The target is a ubiquitin-like domain-containing protein.

Target sequence: QINLKLILVSGKTKEFLFYPSDCVGVITQHVYENWPSGWSDEVLPPRNILRLIYQGRFLHGNVTLGALHLHPGSTTVMHLVMREQLPEPNYQGLV

Starting antibody Fv, numbered sequentially along each chain: VH: QVQLVQSGAEVKKPGSSVKVSCKASGYTFTKYNIHWVRQAPGQGLEWIGYISPRNGKTEYNQKFKDKATITADESTNTAYMELSSLRSEDTAVYYCAREYMGYDYWGQGTLVTVSS VL: DIQMTQSPSTLSASVGDRVTITCSASSSVYNLHWYQQKPGKAPKLLIYTIFLLASGVPARFSGSGSGTEFTLTISSLQPDDFATYYCHQVYDGLSTFGQGTKVEVK

Structure prediction before any mutation:
């Protein structure tokens, strides 16, 4: 499994374990449905608009952790933000 | 629309206390944290602390732990910050701000002047 | 405590100039935001999470950086952009502002 450390806009963090076959859409849905107790004072929107940022770029929902060449045994840092729409794939900031 | 309206300017003597209010409107008060930030004349911004109105959780800058007390009243959608044992160096504009994706809405500021 | 140092403290520029402001941290920060403030007004959020523009912020503003070094860039300075700019680091709900960079008319 791959260890993701997710960082909120507030600077709070939480680590999650996922498989290389998990896509970003599954990851954000899992986080939305399993909101950490340590984030009880954070905003959770009424519907899932969670987005992941890796290396300065938004990740499209179909991208898997394996496609990013992430390895088990190391921790990967990503930002977790709330945003209604991602940029189109041909814009900067989307992978 | 989202609005944070703060109480008016205060002139205080050293050693006294002051309570600044921040009334929120245009959104669900309990969903968002309220932060307090001060700015001394000609100086930069300095973070004081925050409250989560849902559960009353607070966090403070260590510098202000014995100076500031932050509270909230859900029934009036109002956050408060009380400053105790005022000194002249506490003279500043005090802001409240809502946190969502950054501090996206700010109050107009409250000038607290501490002078003999 | 993480210390944030902005440079330069004051910057003189003309309309149309490319302006770059830096923010250096004493140790790695988790997240960083930028605010604009004009005299007598509350600060205004420009950029959150290093590079994301806040609602209504013009595309001439951009942010970048990681670790301990962060940059706010104004690609072509406009008259509305003469103001003071603050970086704002956050760590586990706690935060620190930089000391500010005043951008003034040359």
């Amino acid at each position: 499994q791959i260890n993701l450390k997710l960082i909120l806009v507030s600077g709070k963090t939480k680590e999650f374990l996922f498989y290389p076959s998990d896509c970003v859409g599954v990851i954000t849905q899992h986080v939305y449905e399993n909101w950490p107790s340590g984030w009880s004072d954070e905003v959770l929107p009424p519907r899932n608009i969670l987005r992941l940022i890796y290396q300065g770029r938004f990740l499209h929902g179909n991208v898997t952790l394996g496609a990013l060449h992430l390895h088990p045994g190391s921790t990967t840092v990503m930002h977790l933000v709330m945003r209604e729409q991602l940029p189109e794939p041909n814009y900067q900031g989307l992978v | 629309q989202v609005q944070l309206v703060q109480s008016g300017a205060e002139v205080k003597k050293p050693g006294s206390s002051v309570k600044v209010s921040c009334k929120a409107s245009g959104y669900t008060f309990t969903k968002y944290n309220i932060h307090w930030v001060r700015q001394a004349p000609g100086q930069g911004l300095e973070w004081i602390g925050y409250i989560s109105p849902r559960n009353g959780k607070t966090e403070y800058n260590q510098k202000f732990k014995d100076k500031a007390t932050i509270t909230a009243d859900e029934s009036t959608n109002t956050a408060y910050m009380e400053l105790s044992s005022l000194r002249s160096e506490d003279t500043a504009v005090y802001y409240c701000a809502r946190e969502y994706m950054g501090y996206d809405y700010w109050g107009q500021g409250t000038l607290v002047t501490v002078s003999s | 405590d993480i210390q944030m140092t902005q440079s330069p403290s004051t910057l003189s520029a003309s309309v149309g100039d490319r302006v770059t402001i830096t923010c250096s941290a004493s140790s790695s920060v988790y997240n960083l935001h930028w605010y604009q403030q004009k005299p007598g007004k509350a600060p205004k959020l420009l950029i959150y999470t290093i590079f994301l523009l806040a609602s209504g912020v013009p595309a001439r503003f951009s942010g970048s950086g990681s670790g301990t070094e962060f940059t706010l860039t104004i690609s072509s300075l406009q008259p509305d952009d003469f103001a003071t700019y603050y970086c704002h680091q956050v760590y586990d709900g706690l935060s620190t502002f930089g000391q500010g960079t005043k951008v003034e008319v040359k």

All structures and binding effects here come from computational prediction, not from measurement.

The first mutant has tyrosine in place of light-chain Leu52, which rests against target Ile53, Phe58 and Val81. It is expected to be a much weaker binder. The tyrosine hydrogen-bonds to the backbone of target Gly56 but leaves Val81, and the antibody shifts, pulling heavy-chain Tyr100 off target Val43 and Met82. The ring is probably too large for this hydrophobic patch.

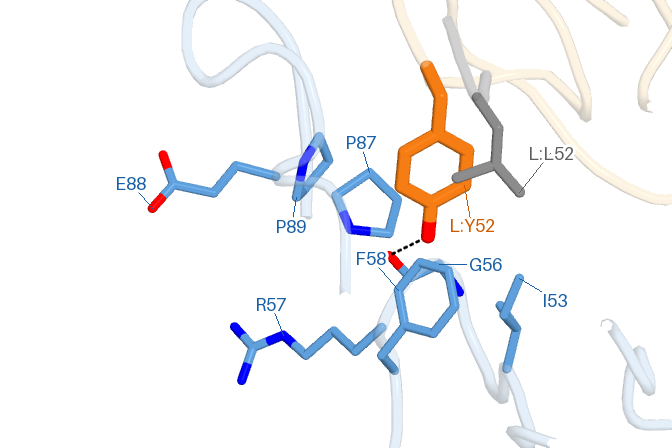
Tyrosine in place of light-chain Leu52 near target Ile53, Gly56 and Phe58, with the old side chain gray, the new one orange and target residues blue. Dashes in these pictures mark polar contacts in a single prediction; some don't hold up in repeat predictions, and the text doesn't count them.

Back on the starting design, lysine replaces heavy-chain Tyr100, and phenylalanines replace light-chain Tyr30 and Tyr48. Tyr100 lies against target Val43 and Met82, Tyr30 hydrogen-bonds to target Lys5 and covers Ile7, Gly11 and Thr13, and Tyr48 only grazes the target. A weaker binder is expected. In a shifted pose, the lysine forms a salt bridge with target Glu88, while Phe30 lacks the hydroxyl that reached Lys5. Losing hydrophobic contact at Val43 and Met82 may outweigh the new charge pair.

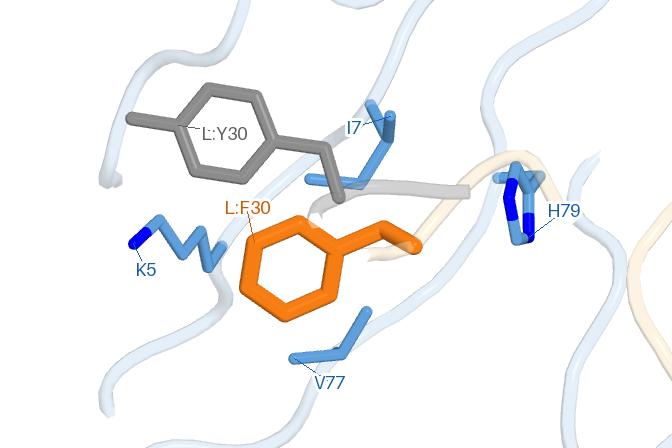
Phenylalanine in place of light-chain Tyr30 near target Lys5, Ile7, Val77 and His79, with the old binder overlaid on the new pose.

Next come tyrosine in place of heavy-chain Lys57, histidine in place of light-chain Asn31 and valine in place of light-chain His33. The lysine pairs with target Asp41, and the other two hydrogen-bond to the target backbone at Leu8 and Val9. This mutant is expected to bind much more weakly. No reliable pose emerges, so the cause is unclear, though three polar contacts are at stake together.

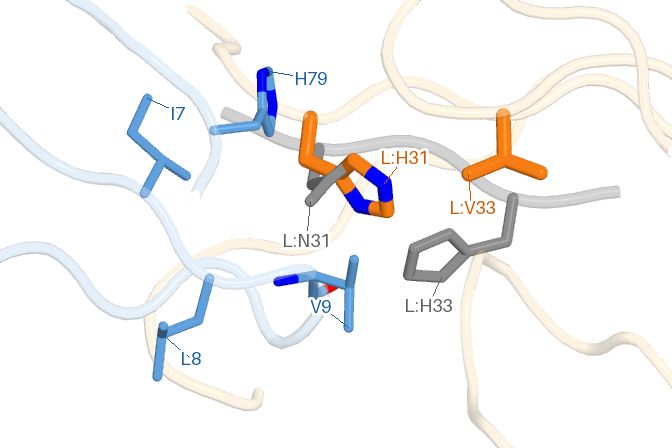
Histidine and valine in place of light-chain Asn31 and His33, near target Ile7, Leu8, Val9 and His79.

Histidine goes in place of light-chain Tyr30, the ring bonded to target Lys5. The result is expected to be a stronger binder and becomes the baseline. Histidine gives up Lys5 but stays against target Gly11 and Thr13 and hydrogen-bonds to the Gly11 backbone. A compact polar ring seems to suit this strand.

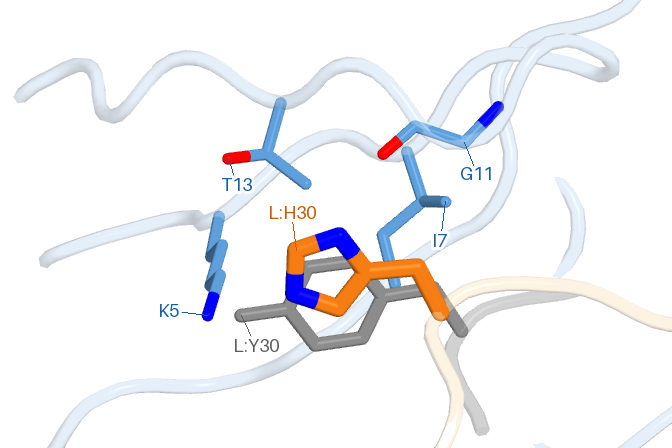
Histidine in place of light-chain Tyr30, near target Lys5, Ile7, Gly11 and Thr13.

Heavy-chain Asn55 only brushes target Ser40 and Asp41. With serine in its place, a stronger binder is expected, and the substitution joins the baseline. Heavy-chain Ser55 and Ser52 now both hydrogen-bond to Asp41, while heavy-chain Asn33, Tyr50 and Lys57 lose contacts with it. Two short hydroxyl side chains probably hold the carboxylate in a better geometry.

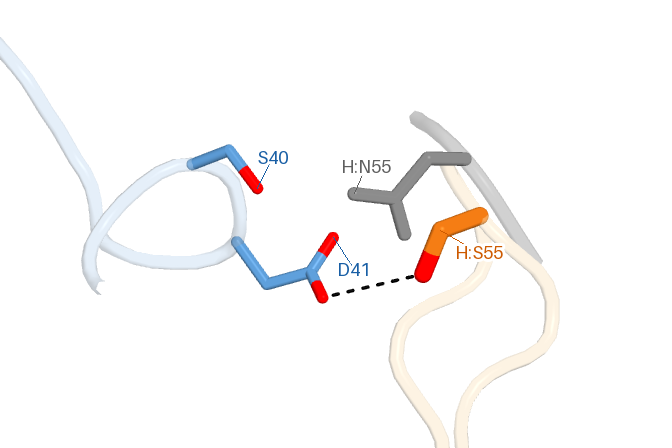
Serine in place of heavy-chain Asn55, beside target Ser40 and Asp41.

Valine in place of light-chain Asn31, which bonds to the backbone of target Leu8, is expected to give a weaker binder. Valine touches target Val9, but its side chain cannot hydrogen-bond, and light-chain His30 loses target Gly11 and Thr13. The asparagine likely positions its neighbor as well as making its own bond.

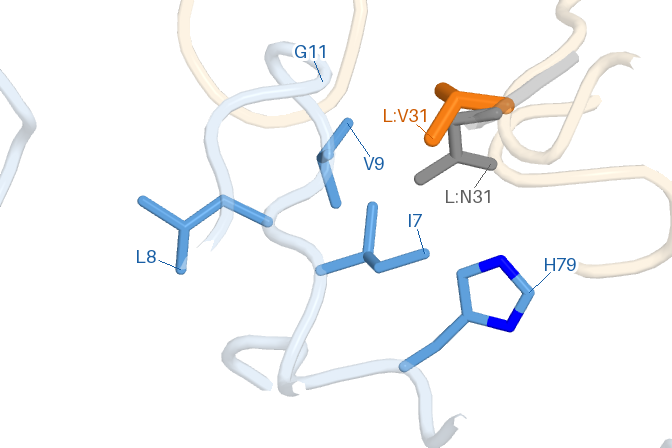
Valine in place of light-chain Asn31, near target Leu8, Val9 and Gly11.

Another mutant combines histidine in place of heavy-chain Ser52, tyrosine in place of light-chain Thr49 and histidine in place of light-chain Gly93. The originals contact target Asp41, the His79 and Val81 pair, and the Ser10 backbone, respectively. It is expected to be a far weaker binder. Tyr49 reaches target Ile53, but the pose moves and both serine bonds to Asp41 disappear. Three larger side chains may simply crowd the interface.

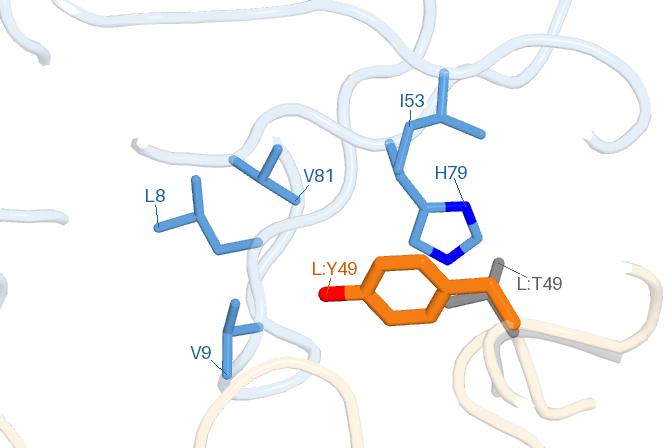
Tyrosine in place of light-chain Thr49 near target Ile53, His79 and Val81, with the old binder overlaid on the new pose.

Light-chain Gly93, bonded backbone to backbone with target Ser10, is then replaced by asparagine. The expectation is a weaker binder. That bond survives and another forms with target Lys12, but light-chain His30 loses target Ile7 and His79. A side chain here may nudge the light chain out of position.

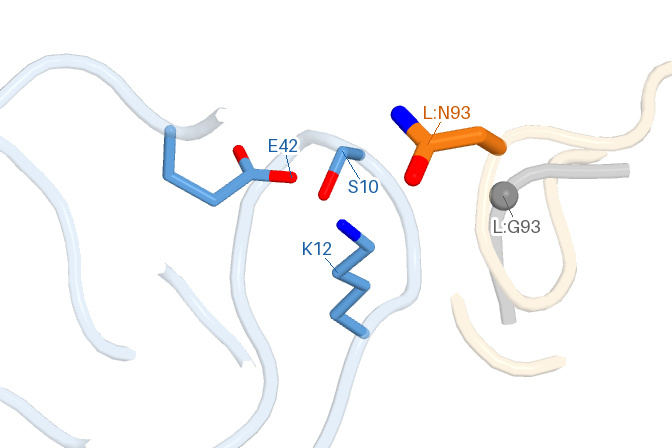
Asparagine in place of light-chain Gly93, near target Ser10, Lys12 and Glu42.

With glutamate in place of heavy-chain Gly102, which hardly reaches target Val9, the mutant is expected to be a much weaker binder. The glutamate finds no partner, and heavy-chain Glu99 leaves target Ser10 and sits near target Glu42. Any added side chain may distort this loop, here bringing like charges together.

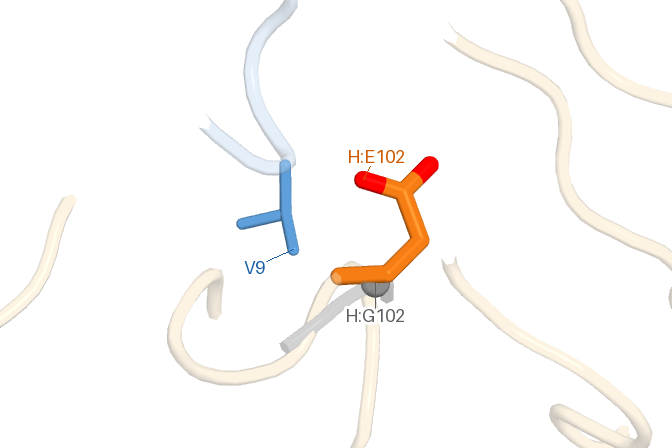
Glutamate in place of heavy-chain Gly102, near target Val9.

Heavy-chain Asn33 now only skims target Asp41. Arginine in its place is expected to make a much weaker binder. It forms a salt bridge with target Glu42, but heavy-chain Glu99 loses target Ser10. The contacts hardly explain so large a drop, although the bulky guanidinium group may fit poorly.

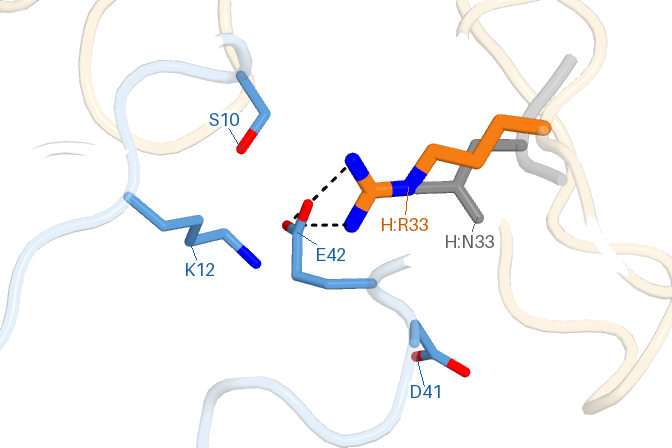
Arginine in place of heavy-chain Asn33, near target Ser10, Asp41 and Glu42.

Lysine in place of heavy-chain Asn33 is tried with glutamine in place of heavy-chain Met101 and valine in place of light-chain Leu52. The methionine lies on target Val9, Val81 and Met82, and the leucine on target Ile53, Phe58 and Val81. This mutant is expected to be a stronger binder, so all three enter the baseline. Lys33 lies along target Asp41 and pairs with Glu42, and Gln101 hydrogen-bonds to the Met82 backbone. Val52 touches target Phe58 and Arg83, and light-chain Phe51 gains target Arg57 and Phe58, perhaps because it has more room. The credit cannot be divided among the three.

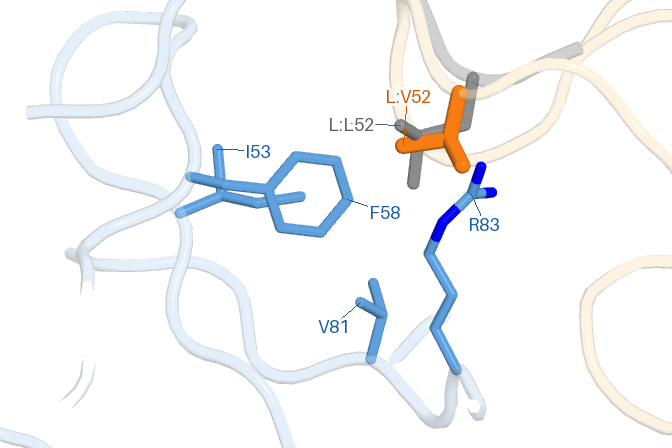
Valine in place of light-chain Leu52, near target Ile53, Phe58, Val81 and Arg83.

The following mutant has phenylalanine in place of heavy-chain Tyr100, arginine in place of light-chain His30 and aspartate in place of light-chain Tyr48. These cover target Val43 and Met82, the region around Gly11, and Val81, respectively. A far weaker binder is expected. There is no trustworthy pose to interpret, though a charge beside hydrophobic Val81 could be costly.

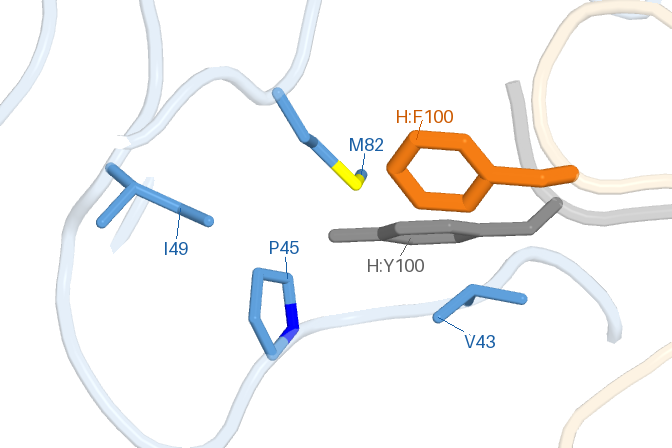
Phenylalanine in place of heavy-chain Tyr100 near target Val43, Pro45, Ile49 and Met82, with the mutant overlaid on the earlier pose.

Arginine goes in place of heavy-chain Lys57, which sits near target Lys12, along with leucine in place of heavy-chain Gly102 and histidine in place of light-chain Tyr91, both marginal contacts. Together they are expected to give a weaker binder. Leu102 touches target Val9, but Arg57 keeps the like-charge pairing, heavy-chain Glu99 approaches target Glu42, and light-chain His30 loses target Gly11 and Thr13. These costs probably exceed the gain.

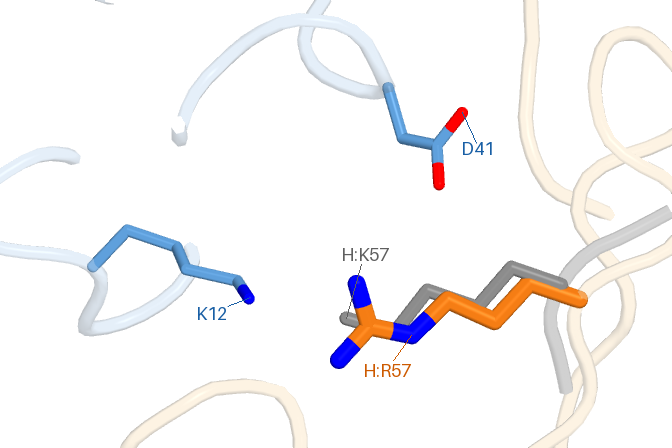
Arginine in place of heavy-chain Lys57, near target Lys12 and Asp41.

Histidine in place of light-chain Asn31, the partner of the target Leu8 backbone, is now tested alone. It is expected to be a much weaker binder. The hydrogen bond remains and the ring adds contacts with target Ile7, Val9 and His79, yet light-chain His30 again loses target Gly11 and Thr13. As with valine, the neighbor appears to pay for the change.

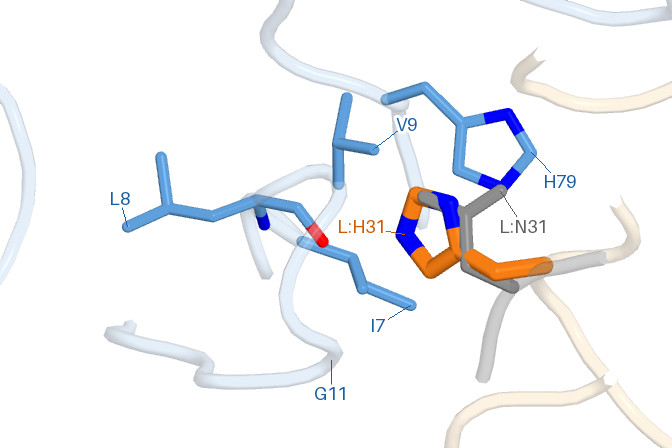
Histidine in place of light-chain Asn31, among target Ile7, Leu8, Val9, Gly11 and His79.

Glutamine in place of heavy-chain Lys33, which contacts target Asp41 and Glu42, is expected to yield a weaker binder. It scarcely reaches either acid. Heavy-chain Ser52 also loses its bond to Asp41, and light-chain Asp92 its salt bridge with target Lys12. Given the arginine result, this site seems to favor a side chain that is both positive and slender.

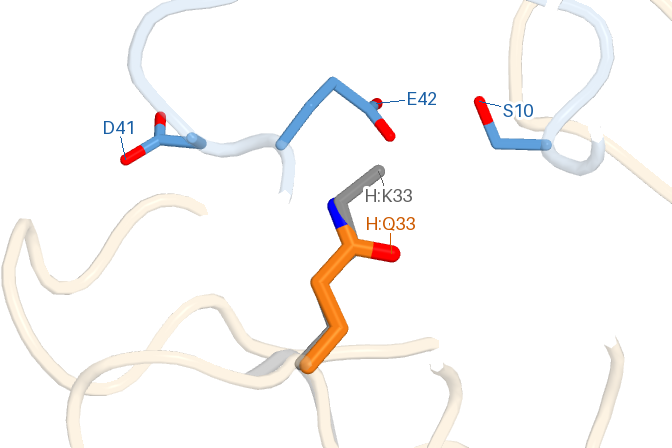
Glutamine in place of heavy-chain Lys33, near target Ser10, Asp41 and Glu42.

Light-chain Tyr48, a framework residue, leans on target Val81. With proline in its place, a weaker binder is expected. Proline only grazes target Val9, and heavy-chain Glu99 moves near target Glu42. Losing the ring's cover of Val81 is a plausible cause.

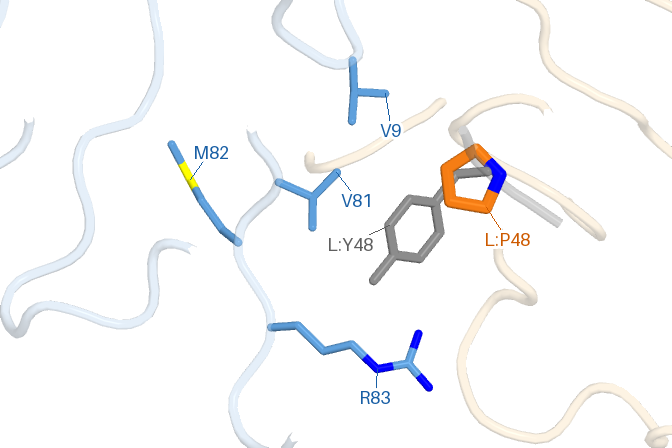
Proline in place of light-chain Tyr48, near target Val9, Val81, Met82 and Arg83.

The best design carries heavy-chain Lys33, Ser55 and Gln101 with light-chain His30 and Val52. It has a confidently predicted interface and is expected to be a much stronger binder than the start.

Final sequence: VH: QVQLVQSGAEVKKPGSSVKVSCKASGYTFTKYKIHWVRQAPGQGLEWIGYISPRSGKTEYNQKFKDKATITADESTNTAYMELSSLRSEDTAVYYCAREYQGYDYWGQGTLVTVSS VL: DIQMTQSPSTLSASVGDRVTITCSASSSVHNLHWYQQKPGKAPKLLIYTIFVLASGVPARFSGSGSGTEFTLTISSLQPDDFATYYCHQVYDGLSTFGQGTKVEVK

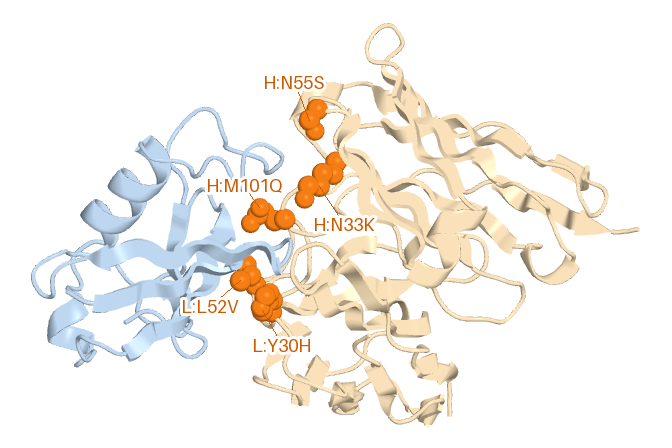
The final complex, with the target pale blue, the binder pale orange and the changed side chains as orange spheres.

Along target Leu8 to Gly11, the predictions favor backbone hydrogen bonds from light-chain His30, Asn31, His33, Asp92 and Gly93. At acidic Asp41 and Glu42, they favor small hydroxyls at heavy-chain 52 and 55 and lysine at heavy-chain 33. The target's hydrophobic Val43, Ile53, Phe58, Val81 and Met82 are covered by the rings of heavy-chain Tyr100 and light-chain Tyr48 and Phe51, with a modest aliphatic side chain at light-chain 52 and heavy-chain Gln101 bonding to the Met82 backbone.

The predictions disfavor tyrosine at light-chain 52, arginine at heavy-chain 33, and the tested replacements of light-chain Asn31, light-chain Gly93 and heavy-chain Gly102. On this target, a new contact tends not to help when it shifts the pose or dislodges light-chain His30.